How does an antibody grip a loop that mixes greasy phenylalanines and prolines with charged side chains and exposed backbone? That is the problem posed by this target, a bacterial 4-fold beta flower domain-containing protein.

Target sequence: MSQETLFDANGTPIAYIDYDDEQTIYSFSGKPLAYIEDDHIYGFNGKHLGWFEDGVLWEHSGLKAGFIQATSPTFVKFEPFKGFKQFKPFKGFKSFAPFKPFKKTGHIAGSLEAWLENGRA

Starting antibody Fv: VH: QVQLQESGAELMKPGASVKLSCKTSGYTFKSYYIEWLKQRPGHGLEWVGEISPRYGIAKYNEKFKGRATFTADTSSNMAYMQLSSLTTEDSAIYYCARNENYDNKGMAYWGQGTSVTVSS VL: DIVMTQSPSSLSVSAGEKVTLSCKSSQSLLLEKYGENYLAWYQQKPGQAPKLLIYGASIRASGVPDRFTGSGSGTDFTLTISSVQAEDLAVYYCQNYYTTLATFGAGTKLELK

The two are predicted to dock like this:
């Protein structure tokens, strides 16, 4: 029983981490979007998406892609009911993880949902 | 059997500080946010703030920011609220409650409440 | 802050009567992306903590009798007690949980004649 909701900068719930399911990131419809190894976020296609550190999803330029409830810049909206999890694809060969950039104060221009979808197989 | 047990009643003087405790059992403490609420007669229930026991990060209602401090001790499954610079307006019953975000329920599990009385 | 307005403030009824309590929010509690309302109802008896009755505007919490029915969407919500019993004497609060900045109505006190 260990989960964490992931929110965009508007406080909208977009996905969740299931710590007990290989730290997989799921959409609320049950799509497996990404997974976390140590602090690295990988898509199932093997792309390195960024890092999960200090309750923030960090992308490669140092901008914030998403937040947990505690780190959100706004008061967050509650989760919807979760759909059934879809079958996880096999993990693709992982790309080389770049060095962490300096952390910035800004947020990504696109959506957290689209950012996570970039890693789907 | 999720339980939240709060500390006993407090009689305080204006200007003092009080620290309230919330002992949890029957679930994985660090997996749920703990909410703190204030209830005064005639003012209903008011959200004071919340803490993530996993990350040790708190958010506060602006009305209490700077006076309220939340902490959590995952080794003892205890959440704490400290409220400083007490005035008679702080006289209330204070509840801890478990955030039911993951079940979309608001707050289903509450402590029994701690009465704080501030009088000169 | 989302302001929650409850009416009436108190209500005196006979046992067995149907009761309807109103709750209105200053902003919609419907999250359009998912089609869900984040409105809860609580029952509070003297000397006790609030007890969750209804969540998601219309879903009864575990152990809550069928005579309690929540309805409504967006900004207008209703709690109905189909046949009031003596044990239902309490203050009833509605709560916005659209965000973690929770706000509550002032309550409706239900009394028997």
């Amino acid at each position: 029983m260990s989960q964490e909701t992931l929110f965009d900068a508007n406080g909208t719930p977009i996905a969740y981490i299931d710590y007990d399911d290989e730290q997989t990131i799921y959409s609320f419809s049950g799509k497996p979007l990404a997974y976390i190894e140590d602090d690295h976020i990988y898509g199932f296609n093997g792309k390195h998406l960024g890092w999960f550190e200090d309750g923030v999803l960090w992308e490669h330029s140092g901008l914030k892609a998403g937040f947990i409830q505690a780190t959100s810049p706004t008061f967050v909206k509650f989760e919807p009911f979760k759909g059934f999890k879809q079958f996880k694809p096999f993990k693709g060969f992982k790309s080389f993880a770049p060095f962490k950039p300096f952390k910035k104060t800004g947020h990504i221009a696109g959506s957290l949902e689209a950012w996570l979808e970039n890693g789907r197989a | 059997q999720v339980q939240l047990q709060e500390s006993g009643a407090e009689l305080m003087k204006p200007g003092a500080s009080v620290k309230l405790s919330c002992k949890t059992s029957g679930y994985t403490f660090k997996s749920y946010y703990i909410e703190w609420l204030k209830q005064r007669p005639g003012h209903g229930l008011e959200w004071v703030g919340e803490i993530s026991p996993r990350y040790g990060i708190a958010k506060y209602n602006e009305k209490f920011k700077g006076r309220a401090t939340f902490t959590a001790d995952t080794s003892s499954n205890m959440a704490y609220m400290q409220l400083s610079s007490l005035t008679t307006e702080d006289s209330a019953i204070y509840y801890c409650a478990r955030n039911e975000n993951y079940d979309n329920k608001g707050m289903a599990y509450w402590g029994q409440g701690t009465s704080v009385t501030v009088s000169s | 802050d989302i302001v929650m307005t409850q009416s009436p403030s108190s209500l005196s009824v006979s046992a067995g009567e149907k009761v309807t309590l109103s709750c209105k929010s200053s902003q919609s509690l419907l999250l359009e992306k998912y089609g869900e309302n984040y409105l809860a109802w609580y029952q509070q008896k003297p000397g006790q903590a609030p007890k969750l009755l209804i969540y998601g505007a219309s879903i009864r919490a575990s152990g809550v009798p069928d005579r309690f029915t929540g309805s409504g969407s967006g900004t207008d919500f209703t709690l109905t007690i189909s046949s009031v019993q003596a044990e239902d004497l309490a203050v009833y609060y509605c709560q916005n949980y659209y965000t973690t900045l929770a706000t509550f109505g002032a309550g409706t006190k239900l009394e028997l004649k």

All complexes here are modelled, and all binding outcomes are predictions rather than measurements. Binder residues are marked HC (heavy chain) or LC (light chain), and unmarked residues are the target's. Numbering is sequential along each chain. Each mutant is made from, and compared with, the baseline: the best design so far.

Q: Does changing LC Tyr38 to Phe and LC Tyr98 to Glu help or harm binding?

A: It greatly harms predicted binding. LC Phe38 still rests against Phe78 and Glu79 but has no hydroxyl to hydrogen-bond with their backbone. LC Glu98 keeps the tyrosine's contacts, so the missing hydroxyl at LC 38 is the likelier cause.

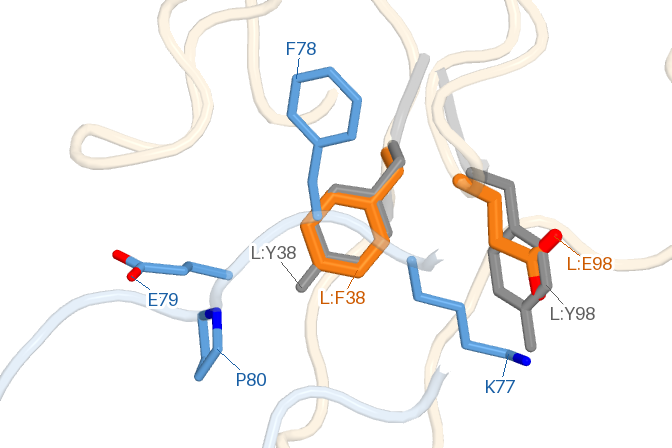
LC Tyr38 to Phe and LC Tyr98 to Glu, old side chains gray and new orange, with target Lys77 through Pro80 in blue. These views use one predicted model apiece and draw its polar contacts as dashes; some don't hold up in repeat predictions, and the text doesn't count them.

Q: Suppose HC Gly106 to Arg and LC Tyr97 to Gly are introduced. What happens?

A: Predicted binding weakens. The arginine finds no lasting partner, while LC Gly97 gives up a ring that lay against Phe78. HC Asn101 also leaves Phe78, suggesting that this phenylalanine is less well enclosed.

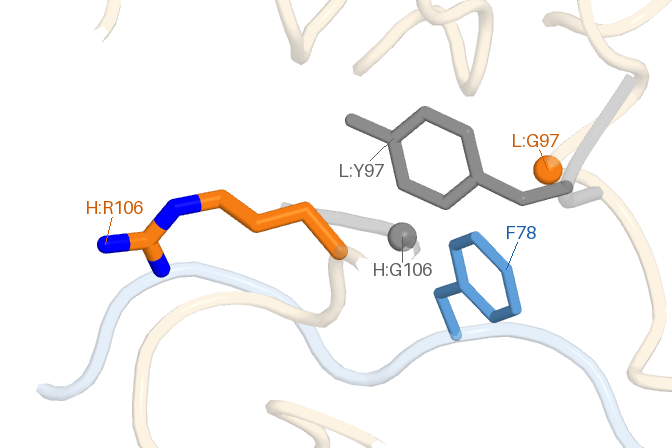
HC Gly106 to Arg and LC Tyr97 to Gly, with Phe78.

Q: Will HC Tyr33 to Glu and LC Tyr98 to Phe engage the target more strongly?

A: No, about as strongly, by prediction. HC Glu33 still touches Gln69 but loses the tyrosine's packing and hydrogen bonds with Glu4 and Ala70. LC Phe98 preserves the contacts with Lys77 and Phe78. Why the losses cost so little is unclear.

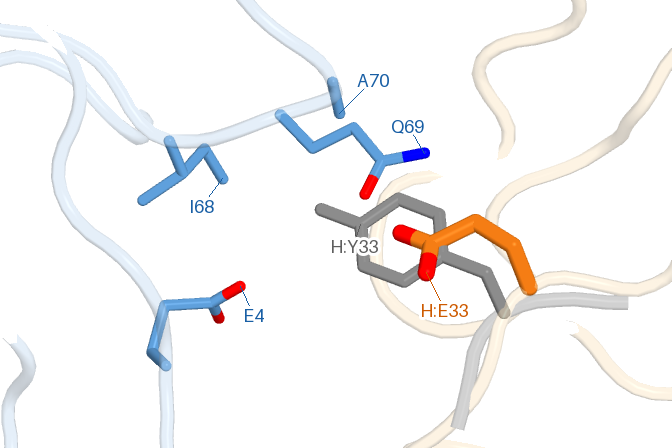
HC Tyr33 to Glu, with Glu4, Gln69 and Ala70.

Q: Do HC Arg54 to His and LC Glu36 to Val help or harm?

A: Neither, really, in the prediction. The arginine's contacts with Ser2 and Tyr19 vanish, as do the glutamate's with Pro80 and Phe81. Neither replacement settles against the target, so those contacts appear dispensable here.

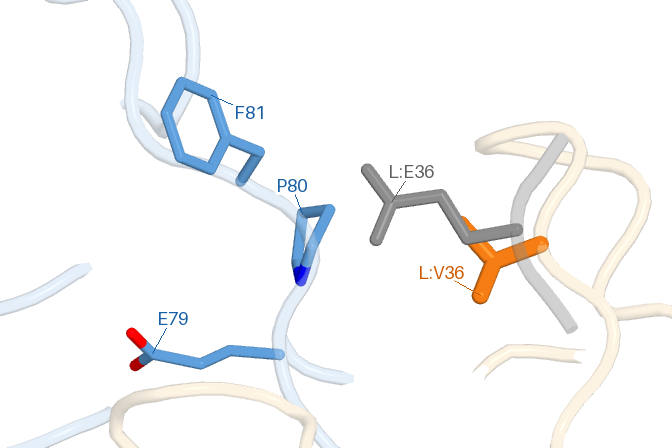
LC Glu36 to Val, with Glu79, Pro80 and Phe81.

Q: What happens with HC Asp103 to Arg and LC Tyr98 to Thr?

A: Binding is expected to weaken. HC 103 merely trades a brush with Phe81 for one with Met1. LC Thr98 keeps the backbone hydrogen bond to Phe78 but no longer lies against Lys77, perhaps because threonine is too short.

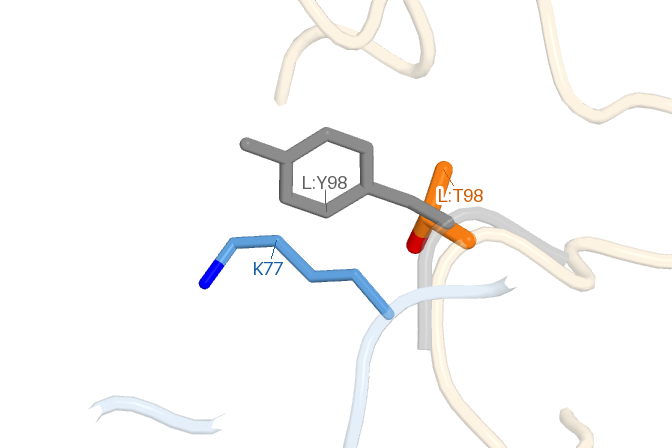
LC Tyr98 to Thr, with Lys77.

Q: Will HC Ser31 to Trp and HC Tyr33 to Glu strengthen binding?

A: Yes, predicted binding is stronger, and this mutant replaces the starting design as the baseline. Where serine only grazed the target, the broad indole covers Ser2 and Tyr19. HC Glu33 again keeps only Gln69, while HC Arg54 gains a salt bridge to Glu4. Since HC Glu33 brought no gain in its earlier pairing, the tryptophan probably matters, though it is never tested alone.

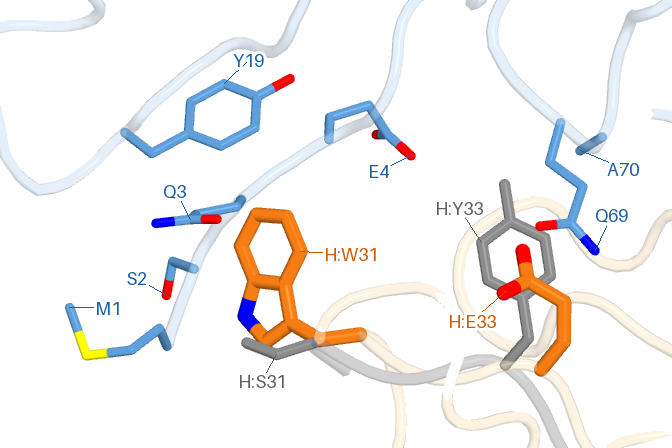
HC Ser31 to Trp and HC Tyr33 to Glu, with Ser2, Glu4, Tyr19 and Gln69.

Q: Do HC Gly106 to Ala and LC Leu31 to Glu help or harm?

A: They harm predicted binding severely. LC Glu31 exchanges nonpolar contact with Pro13 and Lys77 for a salt bridge to Lys77, which may not repay stripping water from the charges. HC Ala106, like glycine, only skims Phe78, but could constrain its own loop.

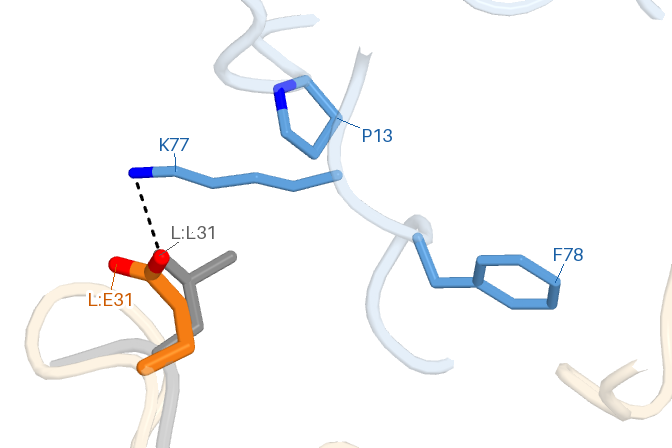
LC Leu31 to Glu, with Pro13, Lys77 and Phe78.

Q: Suppose we change HC Lys59 to Tyr and LC Tyr38 to Ile. What follows?

A: Modelled binding weakens sharply. HC Tyr59 meets Phe75 but forfeits the lysine's hydrogen bonds to the backbone of Gln69 and Ser72. LC Ile38 touches Phe78 but cannot bond to its backbone or that of Glu79. Packing seems a poor substitute for these bonds.

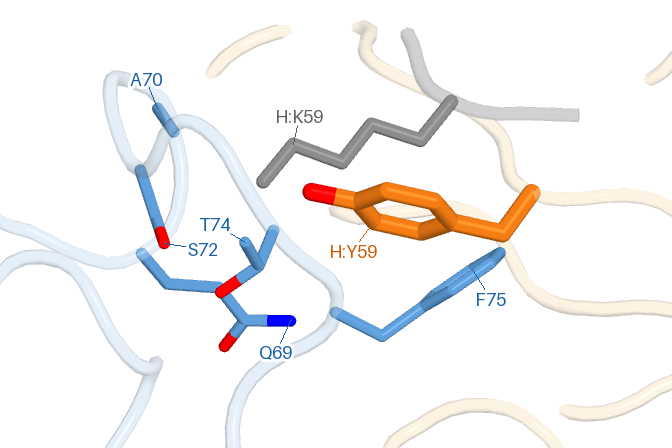
HC Lys59 to Tyr, with Gln69, Ser72 and Phe75.

Q: Will HC Asn104 to Asp and LC Tyr55 to Asp tighten the grip?

A: No, the computed grip is looser. Both positions lose contact with Phe81, and LC Tyr38 lets go of Glu79. Two carboxylates are plausibly poor neighbours for an aromatic ring near an acidic residue.

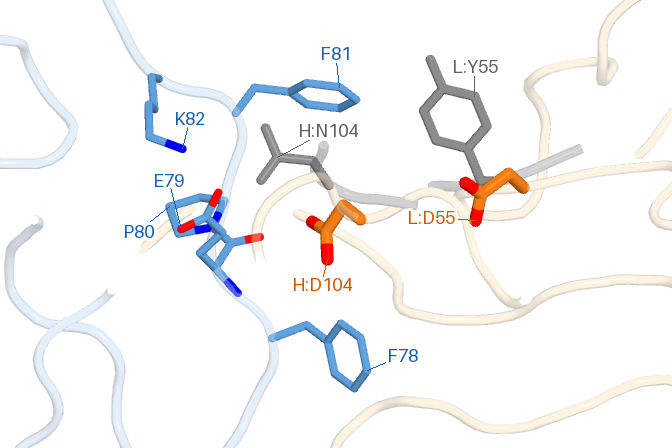
HC Asn104 to Asp and LC Tyr55 to Asp, with Phe78 through Lys82.

Q: Do HC Gly106 to Ser and LC Lys33 to Asn help or harm?

A: They do great harm to predicted binding. The shorter, neutral asparagine loses the salt bridge to Glu113. HC Ser106 loses glycine's faint contact with Phe78, and HC Asp103 now sits near the like-charged Glu79. Either mutation could be responsible.

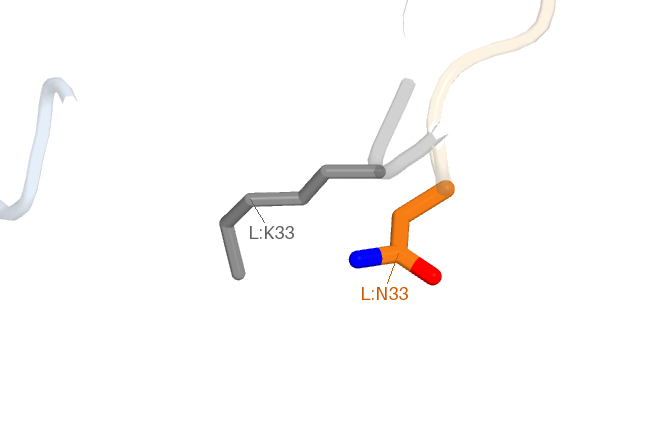
LC Lys33 to Asn, with the old binder overlaid on the new pose.

Q: Suppose HC Tyr102 to Glu and HC Met107 to Gln are introduced. What happens?

A: Predicted binding improves greatly, and this becomes the baseline. HC Glu102 replaces packing against Gln3 and Glu4 with a hydrogen bond to Ser2, while HC Trp31 shifts from Ser2 and Tyr19 to join HC Tyr32 on Met1. A carboxylate may suit the target's polar N-terminal stretch. HC 107 has no stable contact before or after, but could act indirectly, so the credit cannot be divided.

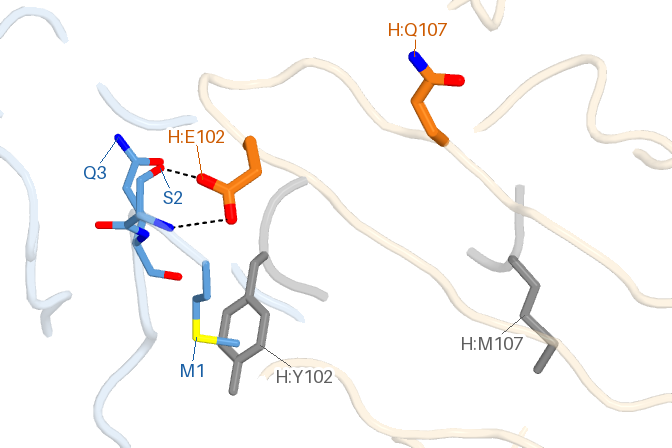
HC Tyr102 to Glu and HC Met107 to Gln, with Met1 through Gln3, the old binder overlaid on the new pose.

Q: Will HC Glu50 to Asp and HC Ser52 to Gly engage the target more strongly?

A: No, predicted strength is about the same. The shorter acid loses its hydrogen bond to Gln69, and glycine drops a marginal contact with Ala70. New packing elsewhere, including HC Ile57 on Thr71, may compensate.

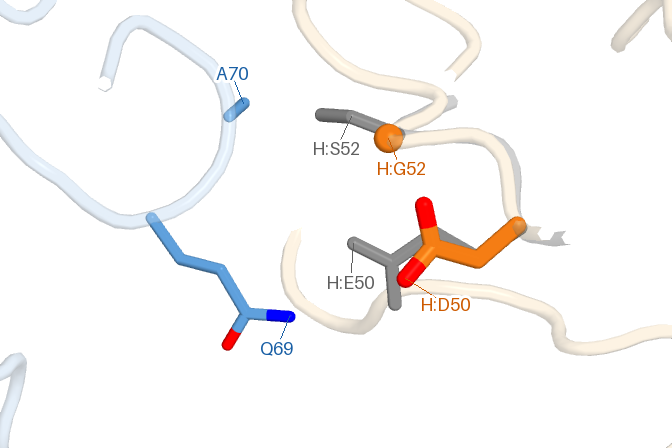
HC Glu50 to Asp and HC Ser52 to Gly, with Gln69 and Ala70.

Q: Do LC Leu31 to Ala and LC Tyr97 to Thr help or harm?

A: Neither, as modelled. Alanine gives up Pro13 and Lys77, and threonine scarcely reaches Phe78, where the ring used to rest. Neither large side chain seems essential, though new contacts from HC Glu102 to Met1 and Ser2 may offset the losses.

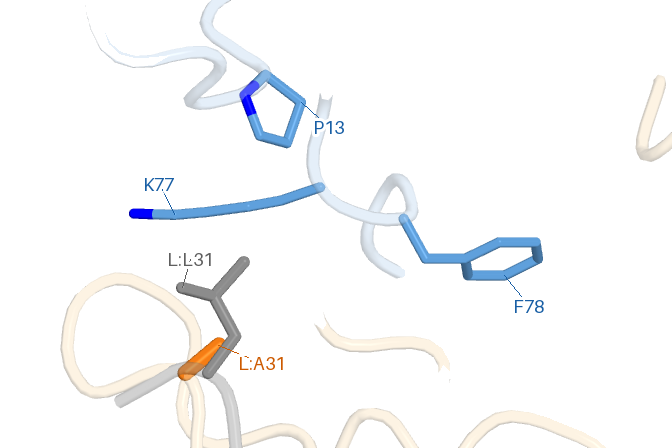
LC Leu31 to Ala, with Pro13, Lys77 and Phe78.

Q: What follows from LC Tyr97 to Arg and LC Tyr98 to Val?

A: Binding is predicted to weaken. Arginine maintains contact with Phe78. Valine, like threonine earlier at LC 98, keeps the backbone bond but loses Lys77, suggesting that short, branched side chains fit poorly there.

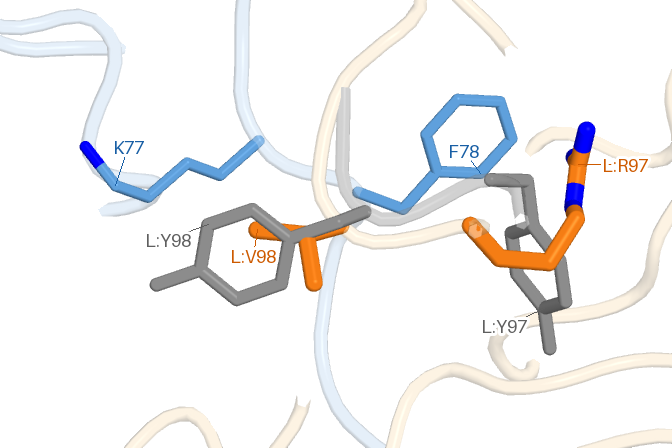
LC Tyr97 to Arg and LC Tyr98 to Val, with Lys77 and Phe78.

Q: Will HC Tyr55 to Arg and LC Leu31 to Tyr strengthen binding?

A: No, predicted binding is far weaker. In the baseline, HC Tyr55 lies against Asp54 and Ile68 and bonds to the backbone of Gly55, while LC Leu31 touches Pro13 and Lys77. The mutant cannot be placed reliably on the target, so contacts cannot explain the result.

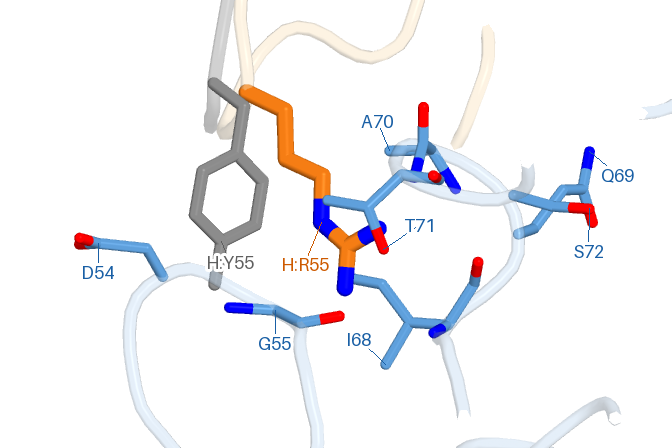
HC Tyr55 to Arg, overlaid on the baseline pose, with Asp54, Gly55 and Ile68.

Q: Do HC Asn101 to Phe and HC Asp103 to Gly help or harm?

A: They harm predicted binding. Phenylalanine retains contact with Phe78 but loses the hydrogen bond to Glu79, and glycine loses the aspartate's bonds to Gln3. Polar groups seem useful in this part of the loop.

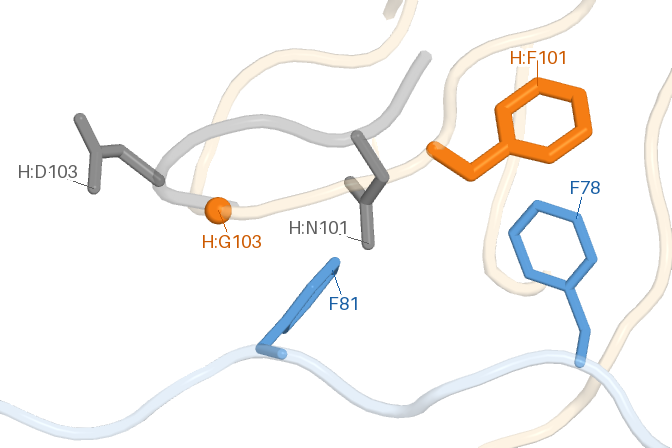
HC Asn101 to Phe and HC Asp103 to Gly, with Phe78 and Phe81, the old binder overlaid on the new pose.

The best design, predicted to bind far better than the start, is: VH: QVQLQESGAELMKPGASVKLSCKTSGYTFKWYEIEWLKQRPGHGLEWVGEISPRYGIAKYNEKFKGRATFTADTSSNMAYMQLSSLTTEDSAIYYCARNENEDNKGQAYWGQGTSVTVSS VL: DIVMTQSPSSLSVSAGEKVTLSCKSSQSLLLEKYGENYLAWYQQKPGQAPKLLIYGASIRASGVPDRFTGSGSGTDFTLTISSVQAEDLAVYYCQNYYTTLATFGAGTKLELK

It carries HC Ser31 to Trp, HC Tyr33 to Glu, HC Tyr102 to Glu and HC Met107 to Gln.

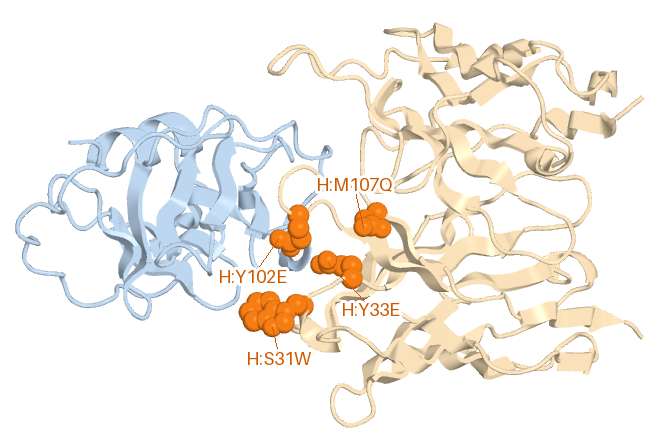
The final complex, target pale blue and binder pale orange, with mutated side chains as orange spheres.

Because mutations come in pairs, lessons about single positions are inferences. The predictions favor holding the loop from Phe75 to Lys82 by both backbone and side chains: a hydroxyl-bearing ring at LC 38 for the backbone of Phe78, and an aromatic residue at LC 98 against Lys77. Around it, they favor lysine at HC 59 for the backbone of Gln69 and Ser72, lysine at LC 33 for Glu113, and tyrosine at HC 55 against Ile68. Toward the target's N-terminus, they favor HC Trp31 paired with HC Glu33, and polar residues at HC 101 to 104, including HC Glu102 paired with HC Gln107.

They disfavor trading backbone hydrogen bonds for packing, enlarging HC Gly106, adding acids beside Phe81, and placing glutamate or tyrosine at LC 31, where alanine is tolerated.